The target is a PD-(D/E)XK nuclease superfamily protein from Lachnospiraceae, or possibly one domain of it. The site lay mainly on its β-strands, with neighbouring helices and loops at the margins, and the binder was a 92-residue minibinder.

Target sequence: MPEDPDAGIVIEVKYAKEMKKLDAACETAMAQIKDKRYDEALRDEGRCDILAYGIAFCRKRCRVVGEKL

Starting binder sequence: GDRESATVDLDESSEIVLKLSSSRSGDSELRELELEEDDDEYIIKIKLRLPNGLIVEIKIRIPKDDDTSVAVRGVINGNQVRLVDLDVTIIQ

A model of the two together, with the target as the first chain:
């Protein structure tokens, strides 16, 4: 039986209106992935690993958080 | 669990390396971010290397308003990638 990779990917992107809120917006993006239970639906489809990226930007600065759920 | 973060100034570089390790599939790498802007929306391009080894470019359009948030969901299965409602380009 082949063992194909069967990971789920979730990405949420947010814009921060103020540079000082960039980090918080990025963490909010990750938290919203978890609150909306995107990973739960993917796991119900049989996926072992869910790879999540929360991304926020303000002007030309970007913060990314990646987490295996 | 495994958690990584990075901050990048897009004026200086589009390159970023943020790697997540899958226990069974291999690594996923966020490799590039690009941002473009016009009157009504932000355009974000994301280049990823997926656990199955494919390199993809995802283009996300975000309307300028108070609620600029886009959620992307996808499936990696063998040599196939399917993301919901997004332009995806596979780069071998």
């Amino acid at each position: 039986m082949p063992e194909d990779p069967d990971a789920g990917i979730v990405i949420e992107v947010k814009y921060a209106k103020e540079m000082k809120k960039l980090d918080a917006a990025c963490e909010t993006a990750m938290a919203q992935i978890k609150d909306k239970r995107y990973d739960e639906a993917l796991r119900d489809e049989g996926r072992c690993d869910i790879l999540a990226y929360g991304i926020a930007f303000c002007r030309k600065r970007c913060r990314v958080v990646g987490e295996k759920l | 669990g495994d958690r990584e973060s990075a901050t990048v100034d897009l004026d200086e570089s589009s390159e970023i390396v943020l790697k997540l390790s899958s226990s069974r599939s291999g690594d996923s790498e966020l490799r590039e971010l690009e941002l473009e802007e016009d009157d009504d929306e932000y355009i974000i391009k994301i280049k990823l290397r997926l656990p199955n080894g494919l390199i993809v470019e995802i283009k996300i359009r975000i309307p300028k308003d108070d609620d600029t948030s886009v959620a992307v969901r996808g499936v990696i299965n063998g040599n196939q990638v399917r993301l919901v409602d997004l332009d995806v380009t596979i780069i071998q």

All structures were computer models, and the effects on binding were predicted from them, not measured. Target residues are labelled as such below; all others belong to the binder.

In the starting model, binder strand 1 paired through its backbone with the target strand carrying C62, V64 and G66, and strand 6 with the target strand carrying I9, I11 and V13. The strands in between laid hydrophobic side chains against target Y53, I55 and F57.

The first variant, G74F, was predicted to bind more tightly than the starting design. Glycine in strand 6 had offered only backbone hydrogen bonding to target I9. Phenylalanine preserved this and laid its ring against target I9 and I11, probably covering hydrophobic surface that glycine could not reach. This became the best design so far.

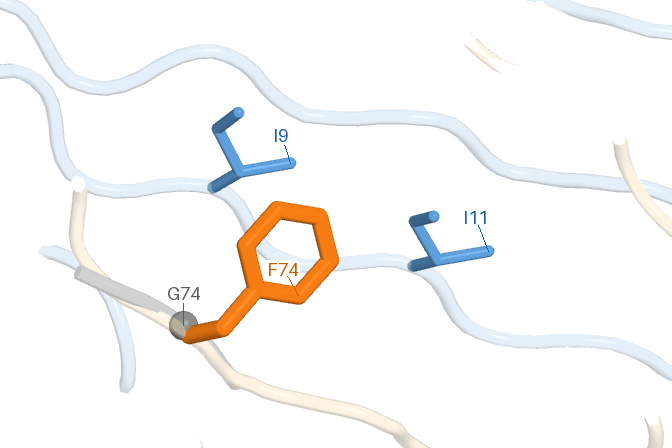
G74F beside target I9 and I11, with the old side chain gray, the new one orange and target residues blue. Only one of the repeated predictions is pictured each time, with dashes for its possible hydrogen bonds; the text goes by what most predictions agree on, which may be fewer bonds.

With A71V+V75A, predicted affinity rose sharply. Both positions lie in strand 6. Valine at 71 met target E12 and Y38, as alanine had, while shortening residue 75 largely withdrew it from target R47. Valine favors β-strands and may have filled its space more snugly, or the smaller residue 75 may have eased crowding. Their contributions could not be separated, and both were carried forward.

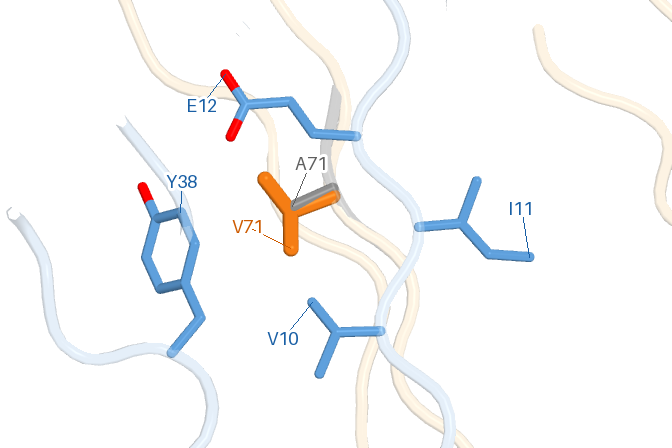
A71V with target V10, I11, E12 and Y38.

A6L+L50I+D66Q+N77L ranked worse than the best design so far and was dropped. Leucine at 6, in strand 1, added contact with target V64, and isoleucine at 50 sat closer to target I9. However, leucine at 77 could not make asparagine's hydrogen bond to target R47, residue 66 lost its faint contacts, and the salt bridge from D9 to target R61 disappeared. The polar losses may have outweighed the added packing.

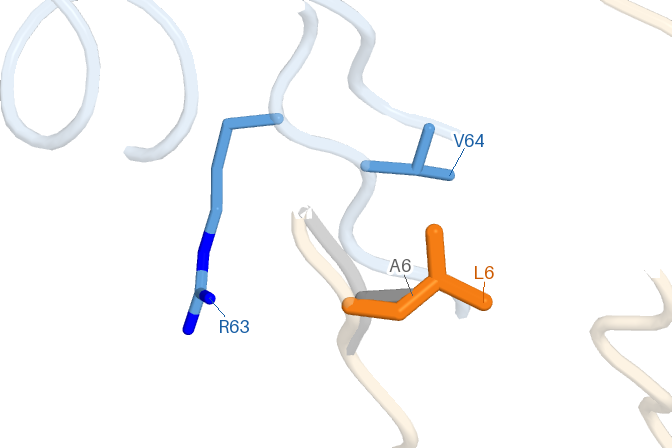
A6L beside target R63 and V64.

E4Q+L18I+S21P+I76V was predicted to be neutral and was not kept. Residue 4 still paired with target G66 through its backbone, isoleucine at 18 still met target Y53 and V64, and residue 21 remained peripheral. Valine at 76 preserved the backbone hydrogen bonds to target D6, A7 and R47. These mostly conservative mutations left the main interactions in place.

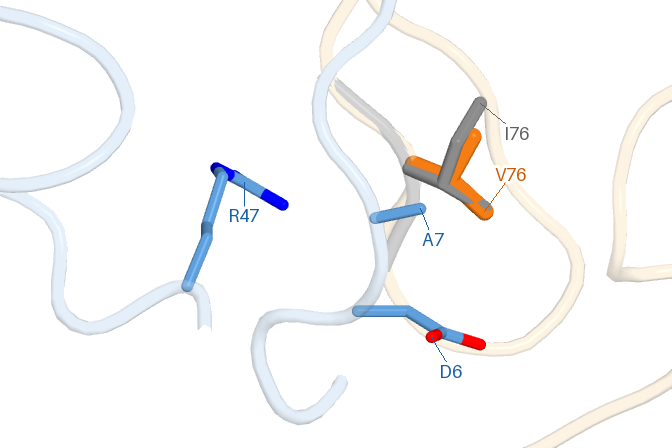
I76V among target D6, A7 and R47.

I16T+R73K also left predicted affinity about the same, and the best design so far stood. Residue 16, in strand 2, had only grazed the target. In strand 6, lysine gave up arginine's contact with target V10 but still lay against target Y38 and hydrogen-bonded to its backbone. One long, positively charged side chain could apparently replace the other.

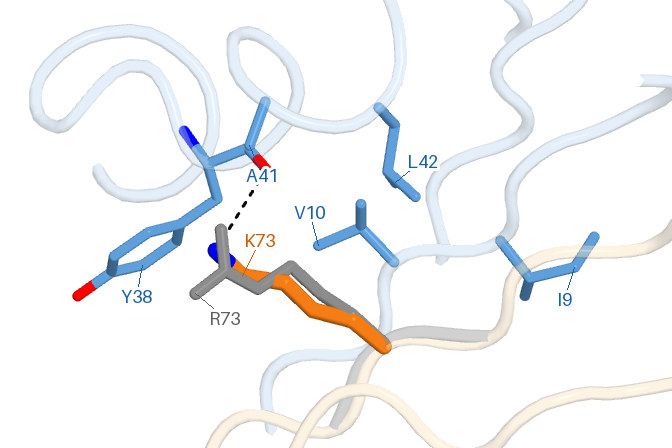
R73K with target V10, Y38 and L42.

A6K+I76H was predicted to destabilize the complex and was set aside. Lysine at 6 kept the backbone pairing with target V64 but gained nothing. Histidine at 76 retained the bonds to target A7 and R47 and lost the one to target D6. A polar ring may fit this end of strand 6 less well than a branched aliphatic group, although the lysine could also have been responsible.

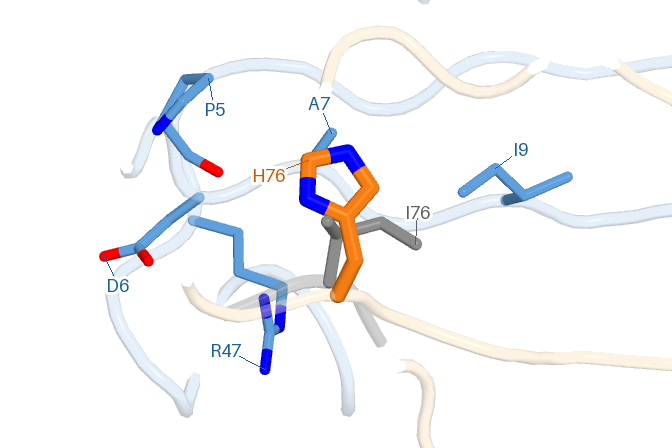
I76H near target D6, A7, I9 and R47.

A6G alone made no clear difference to the ranking and was not adopted. Backbone pairing with target V64 survived the removal of the methyl group, suggesting that this position contributed mainly through its main chain.

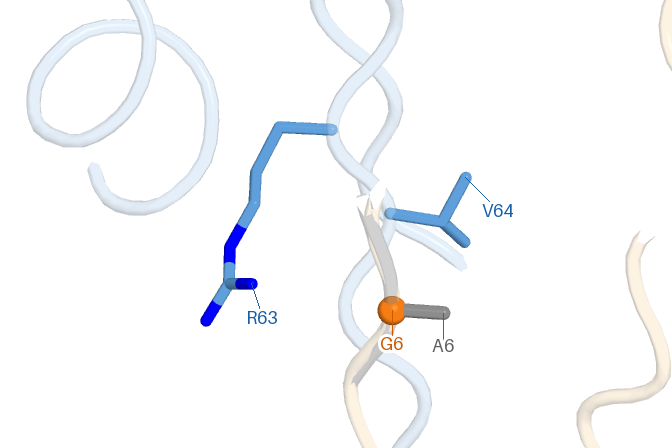
A6G beside target R63 and V64.

R24S+V71F+F74W+R82L was predicted to bind far more weakly and was discarded. Serine at 24, in a loop, added a hydrogen bond to target D49. Phenylalanine at 71 exchanged target E12 for target V10, and tryptophan at 74 touched target I9 and I11. Leucine at 82, in strand 7, abolished the salt bridge to target E45, and I76 lost its pairing with target A7. The missing charge or crowding of strand 6 by the larger rings could each explain the decline.

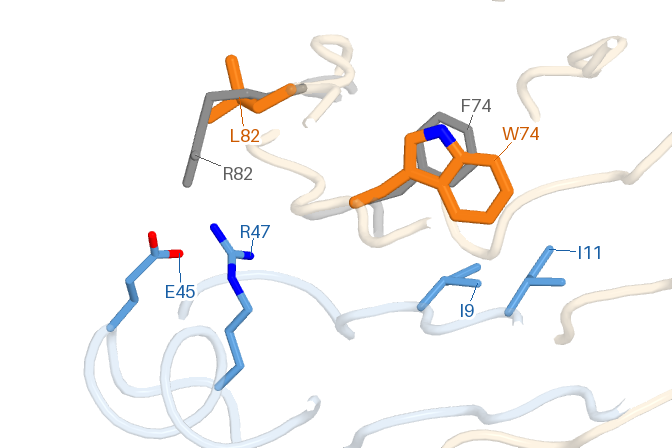
F74W and R82L with target I9, I11, E45 and R47.

E4Q+L20V+I62M+I91N ranked better and became the best design so far. Valine at 20, in strand 2, kept leucine's contacts with target L51, Y53, G66 and E67 and added target K68, perhaps because a shorter side chain let the proteins settle closer. Methionine at 62, in strand 5, stayed against target K14 and traded target F57 for target V13. Asparagine at 91, near the C-terminus, turned a simple contact with target Q32 into a hydrogen bond. E4Q changed no contact of its own and had already appeared in a neutral variant, but no single mutation could be credited.

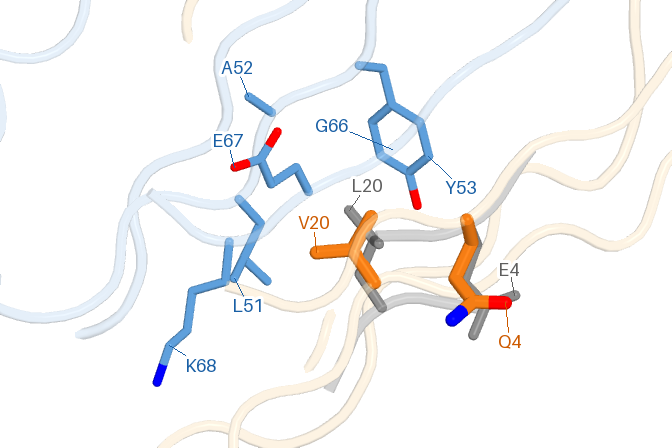
L20V and E4Q with target L51, Y53, G66, E67 and K68.

T89R was predicted to be neutral and was not retained. The longer side chain reached from strand 7 to target Y38, which threonine had only brushed. Arginine can lie favorably against an aromatic ring, but here the new contact brought no evident benefit.

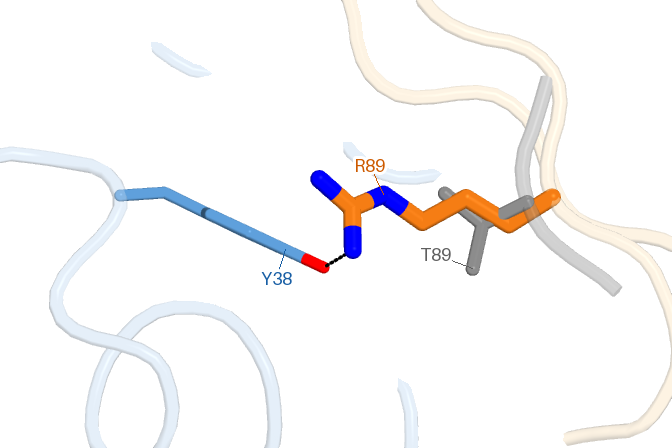
T89R beside target Y38.

I44L+T89R ranked level with the best design so far and did not replace it. Arginine again reached target Y38, while leucine in strand 4 kept the contact with target F57 and added target V13. Since T89R alone had been neutral, this hydrophobic patch appeared to accept either isomer at 44.

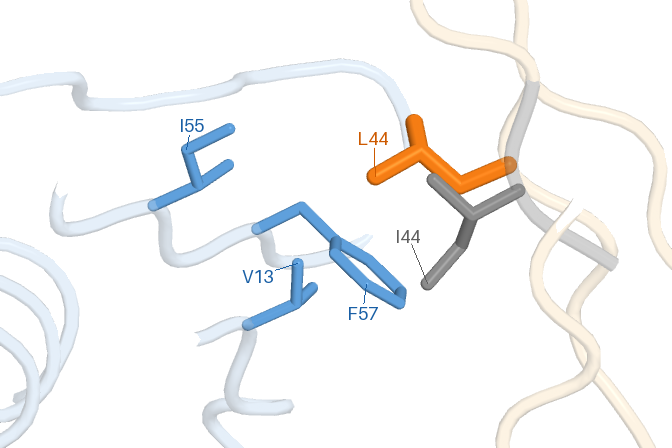
I44L with target V13, I55 and F57.

For Q4I+S5W+L48I+I76W, predicted affinity fell, and the variant was abandoned. Residues 4 and 48 kept their contacts. Tryptophan at 5 rested on target R63 and V65 but lost serine's hydrogen bond to target R63. Tryptophan at 76 spread over target A7, G8 and I9 and lost the backbone pairing with target D6 and A7. As with histidine, a ring at 76 coincided with poorer pairing, suggesting that bulk there disturbs the strand.

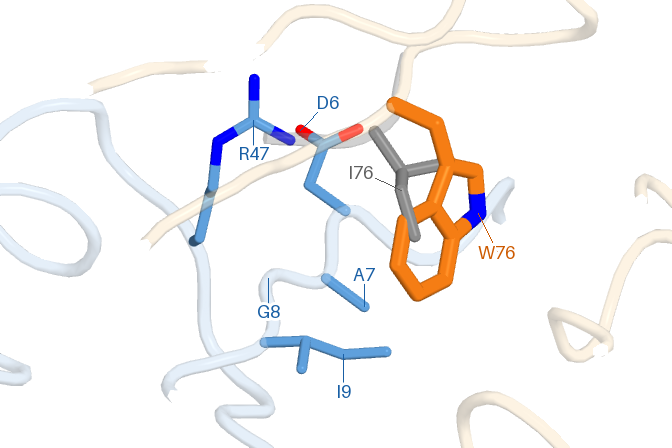
I76W among target D6, A7, G8, I9 and R47.

V17N+D67E left the predicted stability of the complex essentially unchanged and was not kept. Neither residue 17, in strand 2, nor residue 67, in a loop, had any lasting contact with the target before or after, which probably explains the tolerance.

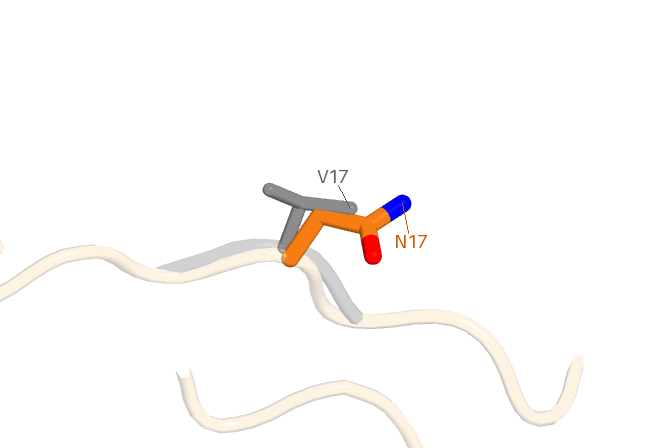
V17N, with no target residue near enough to be drawn.

V20Y+V84I was predicted to be strongly deleterious and was discarded. Isoleucine at 84, in strand 7, gained contact with target L42. Tyrosine at 20 kept target Y53 and G66 but lost target L51, E67 and K68, while L18 and S28 lost contacts with target Y53. The ring was probably too large for a space that had accepted leucine and valine, though its effect was not isolated.

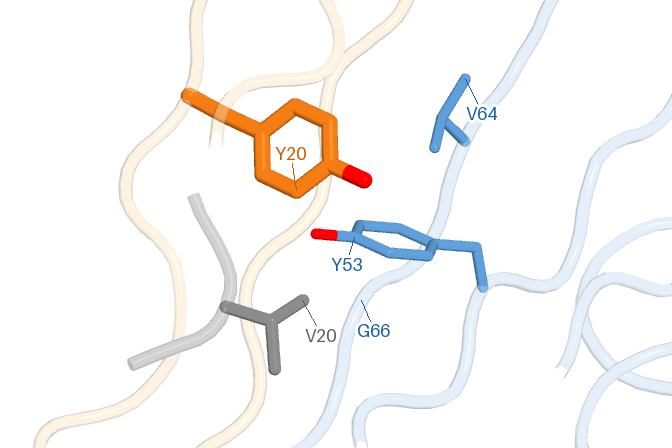
V20Y with target Y53, V64 and G66, the old binder superimposed on the new pose.

R24Y+I44A+F74L+V84Y ranked far worse and was dropped. No reliable binding arrangement emerged, so its contacts could not be assessed. Previously, I44 had rested on target F57 and F74 on target I9, while residues 24 and 84 had hardly reached the target. Shrinking both hydrophobic contacts was a plausible cause, but the new tyrosines could also have interfered.

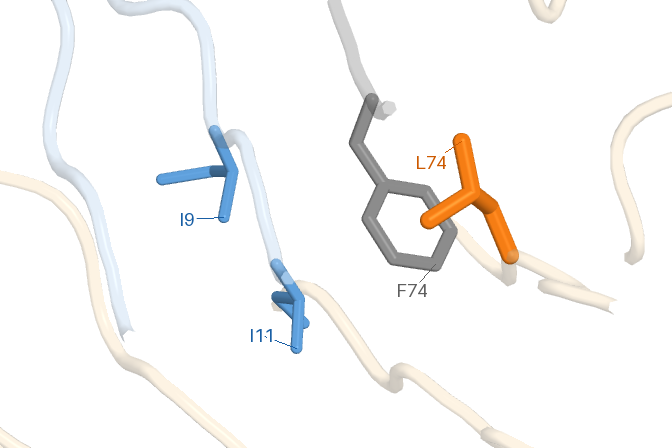
F74L near target I9 and I11, the variant superimposed on the earlier design's pose.

A6V+R73I was predicted to bind much more weakly and was not carried forward. Here too the modelled placement was too uncertain to interpret. Isoleucine could not have supplied arginine's side-chain hydrogen bond to the backbone of target Y38, and valine may have crowded the pairing with target V64. Every variant that enlarged residue 6 had fared worse, but always with other mutations present.

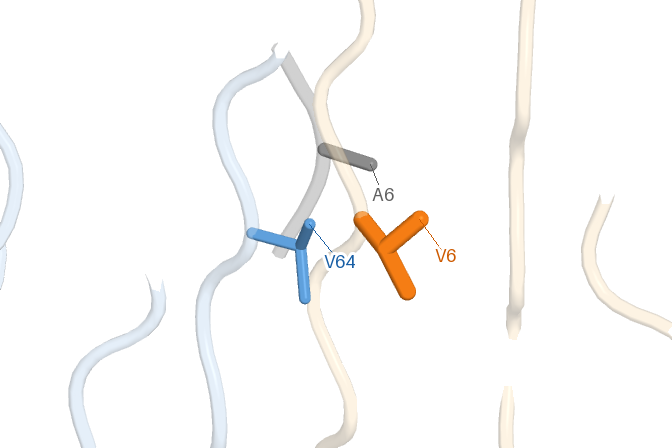
A6V beside target V64.

G1Y+T7L+L33T+L35I was predicted to destabilize the complex, leaving the best design so far in place. The N-terminal tyrosine found no stable partner, and leucine at 7 lost threonine's hydrogen bond to target R63. In strand 3, threonine at 33 largely gave up leucine's contacts with target I55, F57 and C62. Isoleucine at 35 kept target F57 and gained target Y15, but lost a backbone bond to target K60. A small polar residue at 33 probably covered this hydrophobic surface poorly.

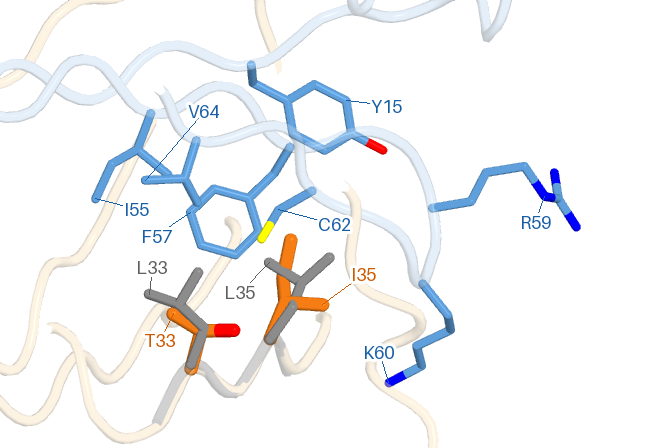
L35I and L33T with target Y15, I55, F57, K60 and C62.

With L18K+E34L, predicted affinity fell steeply, and the variant was dropped. Residue 34, in strand 3, stayed clear of the target in both forms. Leucine at 18 had nestled against target Y53, V64 and V65, whereas lysine held none of these contacts. Burying a charge is costly, so L18K was the likelier cause, especially as isoleucine had been tolerated there.

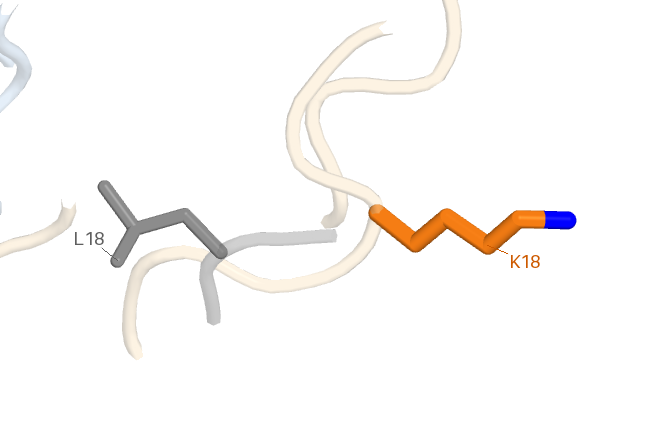
L18K, with the old binder superimposed on the new pose and no target residue near enough to be drawn.

R73D was predicted to be strongly deleterious on its own and was not kept. Arginine had lain against target V10 and L42 and hydrogen-bonded to the backbone of target Y38. Aspartate only skimmed target I9 and L42. It is short, cannot donate that hydrogen bond, and may have been repelled by nearby target E45. Together with the tolerance of lysine, this suggested a need for length and positive charge.

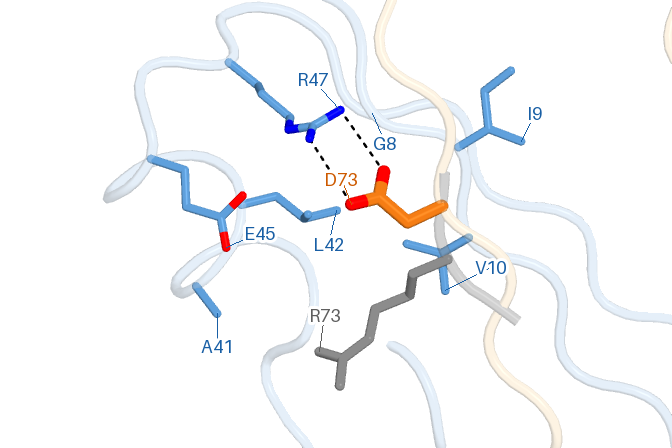
R73D with target I9, V10, L42 and E45.

The best design overall carried E4Q+L20V+I62M+A71V+G74F+V75A+I91N. It ranked far better than the start, and its interface was modelled with confidence.

Final binder sequence: GDRQSATVDLDESSEIVLKVSSSRSGDSELRELELEEDDDEYIIKIKLRLPNGLIVEIKIRMPKDDDTSVVVRFAINGNQVRLVDLDVTINQ

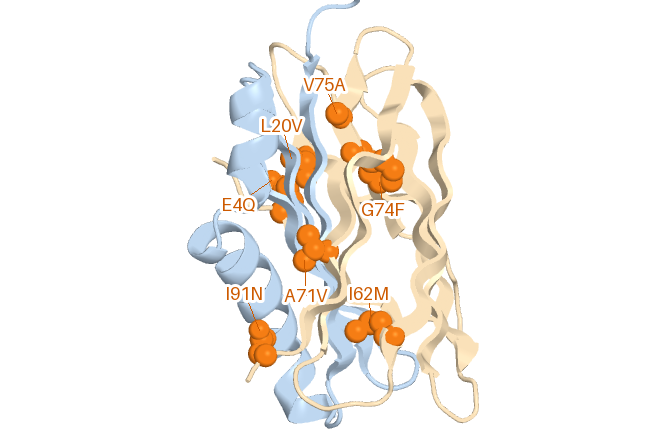
The final complex, with the target pale blue, the binder pale orange and side chains that differ from the start as orange spheres.

For this target, the predictions favor a binder that pairs its backbone with both target strands, through residues 4 to 10 on one side and 70 to 76 on the other, with hydrophobic side chains in between. Single mutations gave the firmest evidence: phenylalanine was preferred to glycine at 74, against target I9, and arginine to aspartate at 73, where lysine also appeared acceptable.

Less certainly, the predictions favor valine at 71 with alanine at 75, a small residue at 6, and isoleucine or valine at 76. They favor aliphatic side chains at 18, 20, 33 and 44 to cover target Y53, I55, F57 and V64, and retention of the polar links from S5 and T7 to target R63, N77 to target R47, and R82 to target E45. The changes to avoid are a negative charge at 73, probably a charge at 18 or rings at 20 and 76, and added bulk that gains contact at the expense of backbone pairing.